# Editing a nanobody against a DUF3140 protein

The target is a DUF3140 domain-containing protein from Micromonosporaceae.

Target sequence: MARTTTEVDVLWQEFHTMVNMTSAQLRDWLAANPTVRGQEAPGVAREEPEGDLESMGWRVVSILGKRKTDLTTDDKQLMELVIGILQDRLANRPQAGQPADDDWRREVMLLGHDPLRAS

Starting nanobody, numbered sequentially along the chain: QVQLVESGGGLVQAGGSLTLSCVASGRINRYLTLGWFRQAPGKEREFVAAIRWRDGSTNYADSVKGRFTISRDDAKNTVYLQMNSLKPEETAVYYCAAGYVLRGDFRPSNFGYWGQGTQVTVSS

Here is the predicted structure of the unmutated complex.
Amino acid sequence: MARTTTEVDVLWQEFHTMVNMTSAQLRDWLAANPTVRGQEAPGVAREEPEGDLESMGWRVVSILGKRKTDLTTDDKQLMELVIGILQDRLANRPQAGQPADDDWRREVMLLGHDPLRAS
Amino acid sequence: QVQLVESGGGLVQAGGSLTLSCVASGRINRYLTLGWFRQAPGKEREFVAAIRWRDGSTNYADSVKGRFTISRDDAKNTVYLQMNSLKPEETAVYYCAAGYVLRGDFRPSNFGYWGQGTQVTVSS
Repeated sequence: MARTTTEVDVLWQEFHTMVNMTSAQLRDWLAANPTVRGQEAPGVAREEPEGDLESMGWRVVSILGKRKTDLTTDDKQLMELVIGILQDRLANRPQAGQPADDDWRREVMLLGHDPLRAS
Repeated sequence: QVQLVESGGGLVQAGGSLTLSCVASGRINRYLTLGWFRQAPGKEREFVAAIRWRDGSTNYADSVKGRFTISRDDAKNTVYLQMNSLKPEETAVYYCAAGYVLRGDFRPSNFGYWGQGTQVTVSS
């Protein structure tokens, strides 16, 4: 019996460790929580635009509905990016109760990670 | 947080060479892309070169291909930009940047971490 774990198997496992929402849960959340035009405060620097994360989130909804064997090269590249961003954000959570923590929570939710779900 | 500190800028004559360094501190995961941007007075910040931490793959702006080389030293968390055959129009502030970049989309908005910049001046 083969004992080799493929790169796709590892990527799939990492992705579903980081993305803890189902396709339906993420879809519903994204639809209910769209980016609001003019929400940014004037003069606040945005290191990563929220709109780019939102479009990535919709792509995550699509990926979550696929079988592992149906993943495209573009899907795999997005999965790697999502894993990287979530690892970074989870390691660098701002102090609870600060406005930055609200932004942090929204950023991880956009990519399918609900910090209130135990892992 | 990733923090980036550039060094190595200065004055160099046209045709000369210069090496920039960028030391990264904090948490660097393997999916991070580090790169260099530059901004001449009155111009937009433009992409120069990038290196992906995972596999060391590199990308260059067309204007610098064959003259500039980006490299890294994993042990020192440092990225280098070797600039050869420098031209006066390459006078700019050079910024080290880091971000999570999809399919070679090296727009500045895709880089979440930035250094303070280092001045490179290429004289005639």

All structures and binding outcomes here are computed predictions rather than measurements.

## CDR1 and CDR3 along the target helix

The first mutant, Y31→N, Y100→K and L102→V, is predicted to fall far short of the starting design, which remains the running best. Originally, binder Y31 hydrogen-bonds to target E14 and rests against target E80, I83 and G84. Binder Y100 covers target L81, G84, I85 and D88, hydrogen-bonding to the last, while binder L102 leans on target Q77 and L81. The mutant has no reliable pose. Glycine leaves room on a helix for a flat ring, so losing both tyrosines around target G84 is a plausible cause.

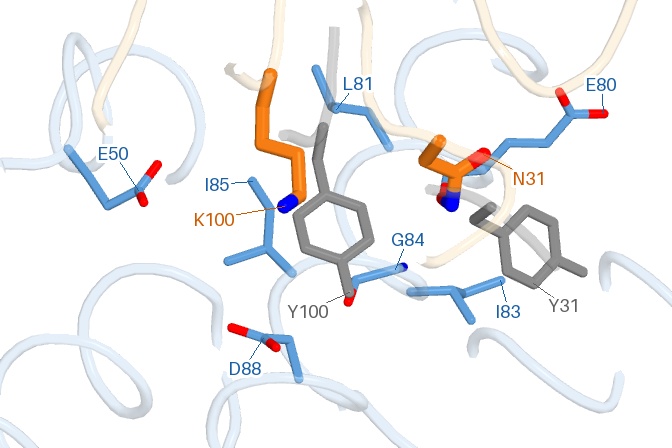
Y31→N and Y100→K near target E80, G84 and D88, with old side chains gray, new ones orange and target residues blue. The close-ups each come from a single predicted structure, whose polar contacts are dashed; the description keeps to bonds found in a majority of the models.

N29→F and Y31→L, when placed in the running best, shift predicted binding sharply for the worse. Binder N29 normally hydrogen-bonds to the backbone of target G84. A phenylalanine side chain cannot do that, and leucine lacks the hydroxyl that binder Y31 offers target E14. Either loss could matter, but the mutant's placement is too uncertain to tell.

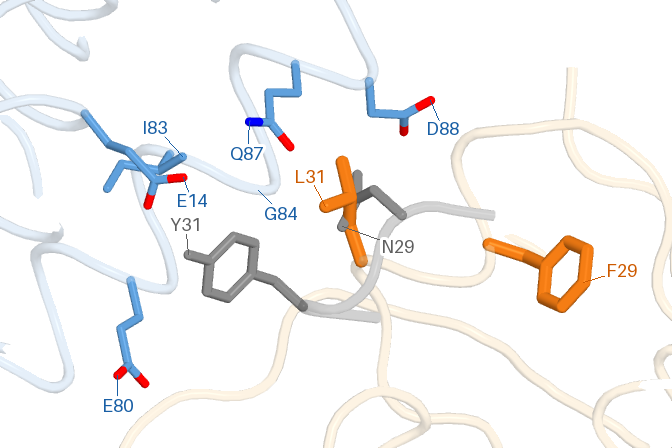
N29→F and Y31→L, laid onto the earlier pose near target E14, I83 and G84.

Carrying R27→K and N110→R, the binder is expected to attach more firmly, and this mutant becomes the running best. Binder R27 touches target A91 and hydrogen-bonds to its backbone, whereas K27 finds no lasting partner. Binder N110 only grazes target D52, but the longer, positive R110 forms a salt bridge with it. That pairing probably outweighs the lost contact, although neither edit is tested alone.

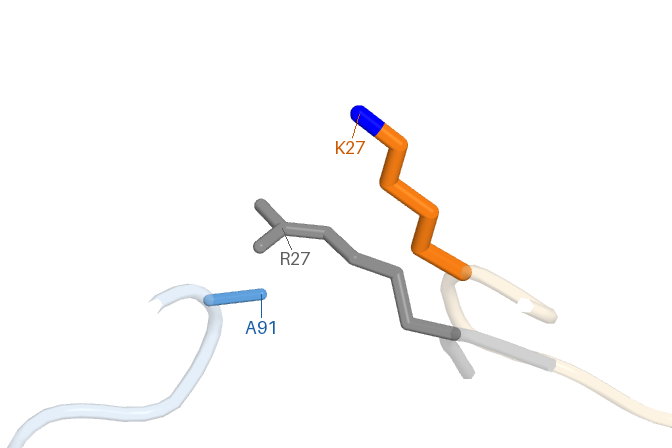
R27→K beside target A91.

## The tyrosines around target G84 and D88

With Y31→Q and Y100→N, the binder likely ranks far below the running best in predicted binding. No dependable pose emerges. Amides can still make hydrogen bonds, but they lack the broad faces that the tyrosines lay against target I83, G84 and I85, which suggests that polar groups alone are not enough here.

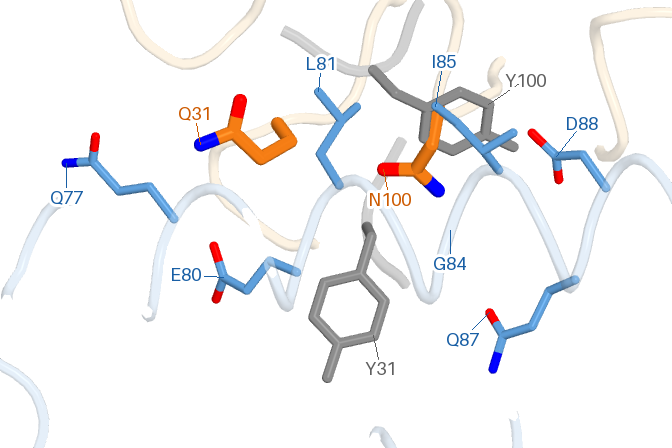
Y31→Q and Y100→N near target E80, G84, I85 and D88.

The pair Y100→L and Y113→K is predicted to underperform the running best by a wide margin. Leucine keeps some hydrophobic bulk where binder Y100 meets target G84 and I85, but it is branched rather than flat. Lysine could in principle replace the hydrogen bond from binder Y113 to target D88 with a salt bridge, yet no trustworthy pose supports that idea.

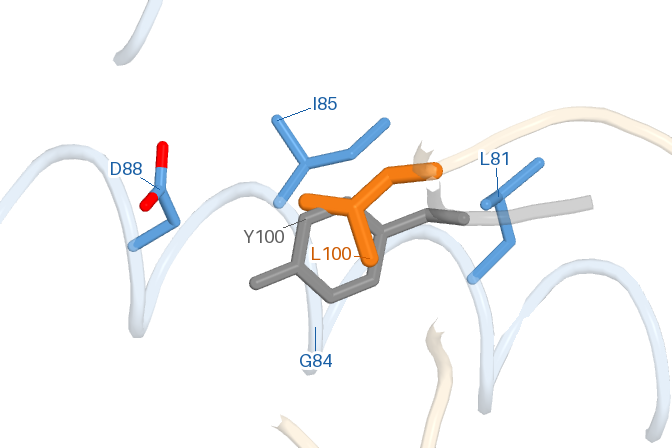
Y100→L near target L81, G84, I85 and D88.

Y31→W, R54→Y and Y113→F, introduced together, shift modelled binding very unfavorably. These edits remove the charge behind binder R54's salt bridge to target E80, along with the hydroxyls that binder Y31 and Y113 offer target E14 and D88. The mutant cannot be placed with confidence, so lost polar contacts and tryptophan's extra bulk both remain possible causes.

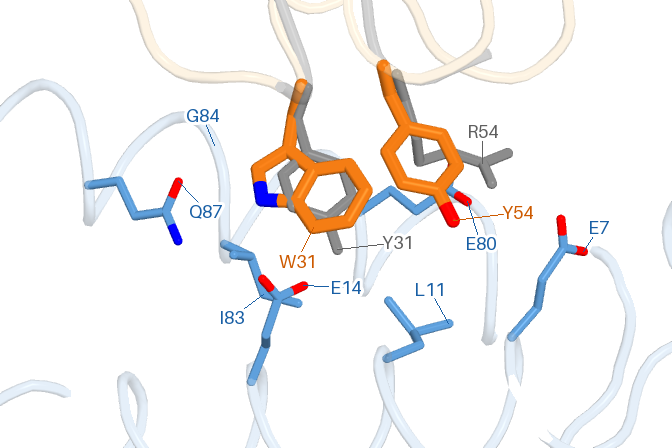
Y31→W and R54→Y, laid onto the earlier pose near target E14, E80 and I83.

## CDR3 and its charged neighbors

Carrying S109→R and G112→E, the binder is predicted to hold the target more firmly, and both edits join the running best. Neither original residue has a steady partner. Now binder R109 lies against E47 in an acidic target loop, and binder E112 forms a salt bridge with target R89, despite sitting near the like-charged target D88. Binder Y100 also regains its hydrogen bond to target D88, absent from the previous best's model. Better charge matching may explain the gain.

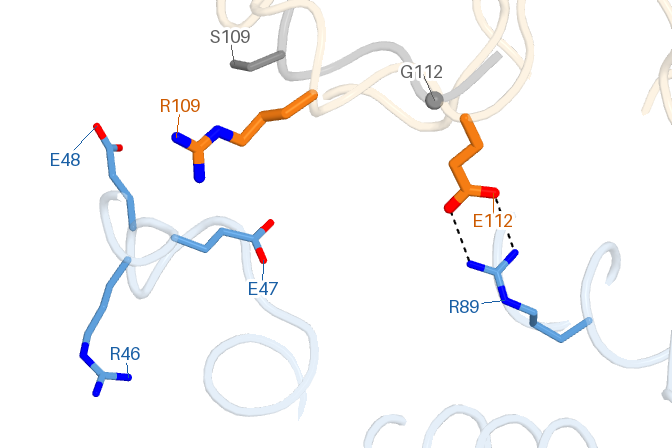
S109→R and G112→E near target E47, E48 and R89.

With Y100→A and E112→S, the mutant is expected to rank far below the running best as a binder. Binder A100 still touches target G84 and I85 but no longer reaches target L81 or D88, and binder S112 gives up the bridge to target R89. Hydrogen bonds from binder Q1 to target N92 and from binder N29 to target G84 also vanish. Reduced coverage of the helix and the lost charge pair may both contribute.

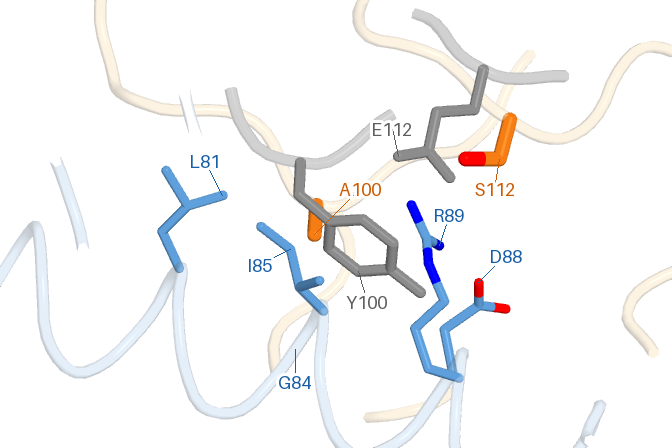
Y100→A and E112→S near target G84, I85, D88 and R89.

## The helix face and nearby target E14

The combination Y31→W and Y100→R is computed to perform much worse than the running best. Arginine might seem a natural partner for target D88, but it is an imperfect substitute for the ring that binder Y100 spreads over target L81, G84 and I85. Tryptophan may also fit poorly where binder Y31 meets target E14. Without a credible pose, both ideas remain inferences.

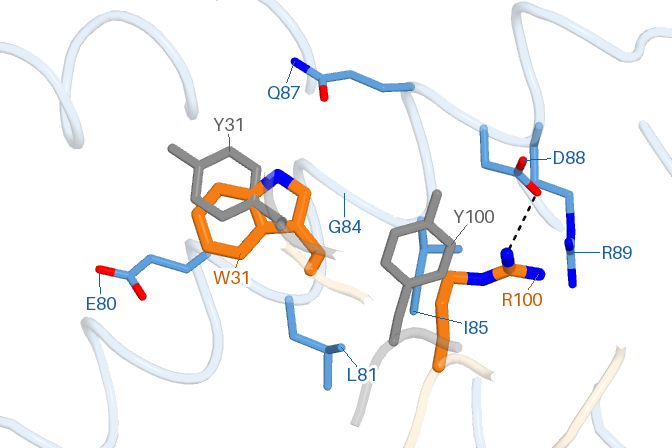
Y31→W and Y100→R near target E80, G84 and D88.

N29→V, R30→Q and L102→Y, when placed in the running best, greatly weaken predicted binding. Valine cannot reproduce binder N29's side-chain hydrogen bond to target G84, and neutral glutamine cannot keep binder R30's salt bridge to target E14. Tyrosine adds bulk where binder L102 meets target Q77 and L81. The pose is unresolved, and the effects cannot be separated.

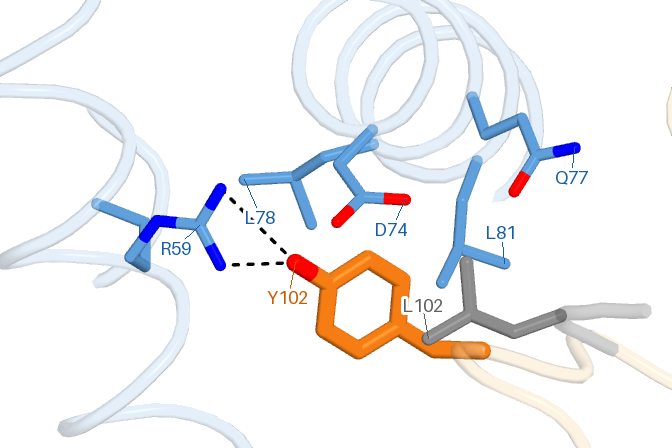
L102→Y near target Q77, L78 and L81.

Carrying Y100→W, L102→A and P108→A, the binder is expected to attach more firmly, making this the running best. Binder W100 lies on target G84, I85 and D88, without tyrosine's hydrogen bond or its contact with target L81. Binder A102 only brushes target Q77 and L81, and position 108 has no steady contact before or after. Binder Q1 moves its backbone hydrogen bond from target N92 to D88, while binder N29 loses its bond to target G84. These contacts do not explain the gain, though a larger ring may sit well beside a smaller neighbor.

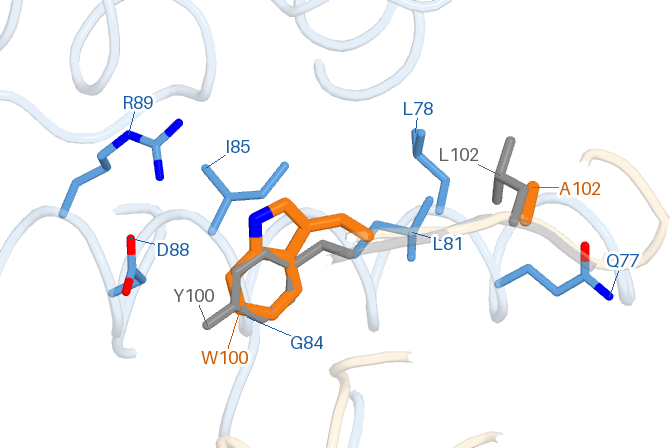
Y100→W and L102→A near target Q77, L81, G84, I85 and D88.

With Y31→L and R103→L, the binder likely falls far below the running best in modelled binding, and its position on the target becomes uncertain. By now binder R103 only skims target T73 and Q77, while binder Y31 still bonds to target E14 and covers target E80, I83 and G84. The tyrosine is therefore the likelier loss to matter.

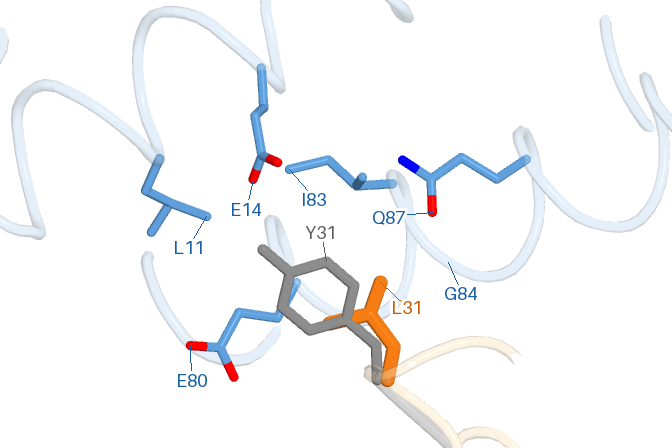
Y31→L, laid onto the earlier pose near target E14, E80, I83 and G84.

## The acidic loop and the rim

The pair V101→A and R107→F is predicted to underperform the running best. Binder position 101 makes only glancing contact with target L81 either way. Binder R107 has a salt bridge to target E48, whereas F107 has no stable partner. Elsewhere, binder Q1 loses its bond to target D88, and binder N29 switches its bond from target Q87 to G84. No single change can be assigned the decline.

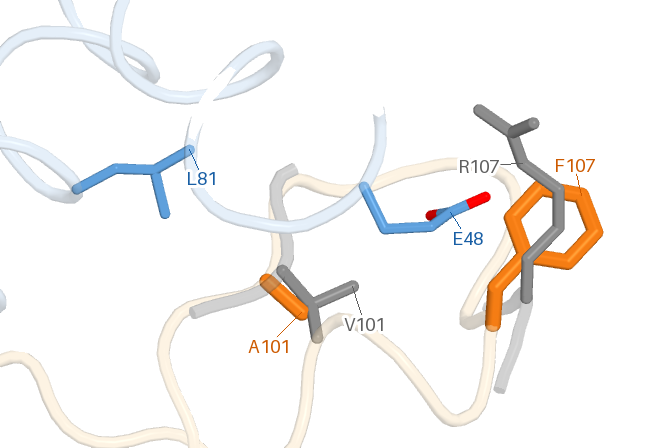
V101→A and R107→F with target L81 and E48.

R103→W, R109→Y and Y113→F, when placed in the running best, leave predicted binding about where it is and are not carried forward. Binder Y109 lacks arginine's salt bridge to target E48, and binder F113 lacks tyrosine's hydrogen bond to target D88. In possible compensation, binder W103 makes a backbone hydrogen bond to target Q77 and binder W100 reaches target L81.

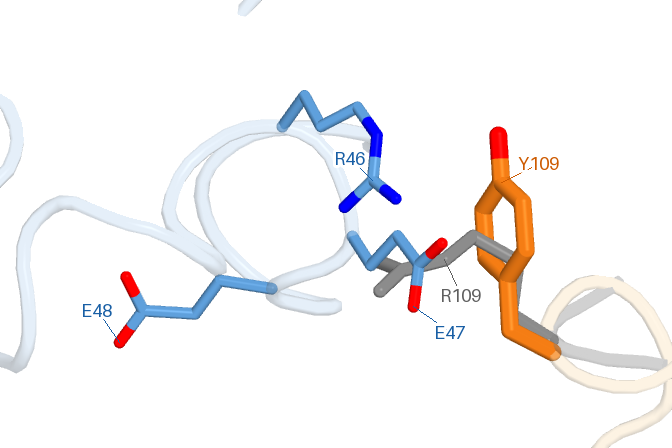
R109→Y near target R46, E47 and E48.

Carrying N29→D and R52→S, the binder is expected to attach less firmly. Binder N29 hydrogen-bonds to target Q87, but D29 hardly touches it. Binder S52 loses arginine's faint contact with target E80, binder Y31 slips off target G84, and binder R54 ends up near the like-charged target R3. Both edits make the binder more negative, which probably suits this acidic surface poorly.

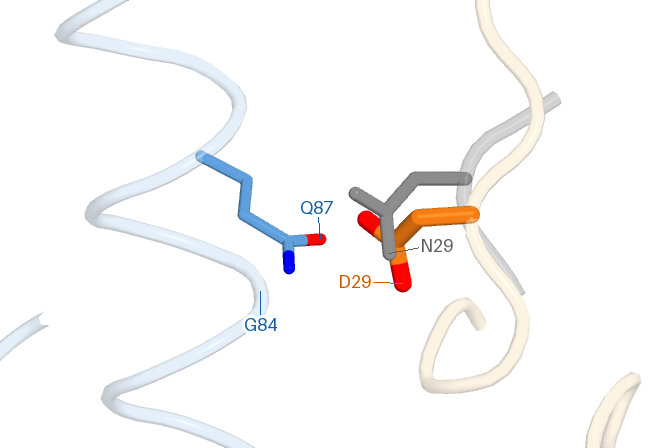
N29→D near target G84 and Q87.

With R103→Q and R107→I, the binder likely ranks alongside the running best in predicted binding, so neither edit is kept. Binder Q103 turns a light touch on target Q77 into a hydrogen bond, while binder I107 loses the bridge to target E48. Binder R54 gains a salt bridge to target E7. The bridge from position 107 thus appears dispensable, at least when other contacts form.

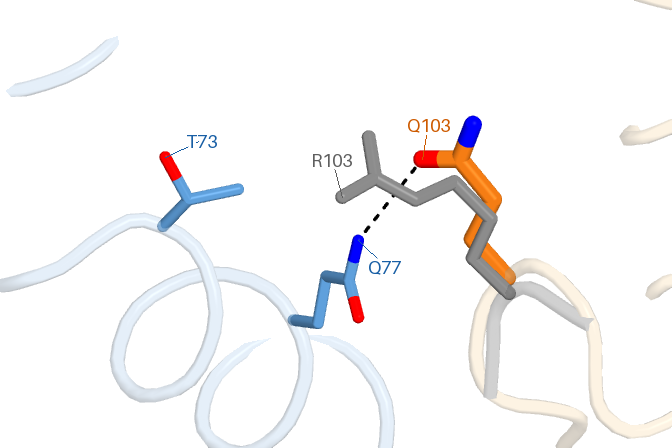
R103→Q near target T73 and Q77.

## The whole interface

The overall best design carries R27→K, Y100→W, L102→A, P108→A, S109→R, N110→R and G112→E, and is predicted to bind far better than the start.

Final sequence: QVQLVESGGGLVQAGGSLTLSCVASGKINRYLTLGWFRQAPGKEREFVAAIRWRDGSTNYADSVKGRFTISRDDAKNTVYLQMNSLKPEETAVYYCAAGWVARGDFRARRFEYWGQGTQVTVSS

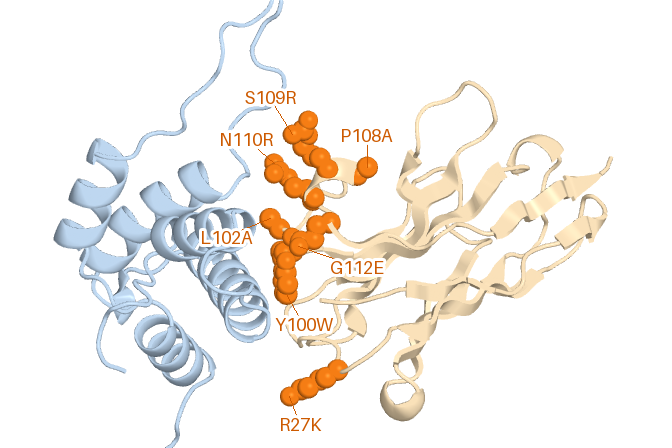
The final complex, with the target pale blue, the binder pale orange and side chains that differ from the start as orange spheres.

The predictions favor aromatic rings around target G84: tyrosine at binder position 31, where it also bonds to target E14, and tryptophan or tyrosine at 100. Every mutant that replaces Y31, even with tryptophan, or puts a nonaromatic residue at 100 fares far worse, although each carries other edits too.

Around this core, they favor matched polar partners: binder N29 for target Q87 or G84, binder R30 for target E14, binder R54 for target E80, and binder E112 for target R89. Binder arginines 107, 109 and 110 line the acidic target loop, though 107 or 109 can be traded alongside other edits, as can the hydroxyl of binder Y113. Binder position 102 can be small, and 103 accepts varied side chains. The changes to avoid are stripping the central rings and, more tentatively, removing polar partners from CDR1 and CDR2 or making those loops more negative.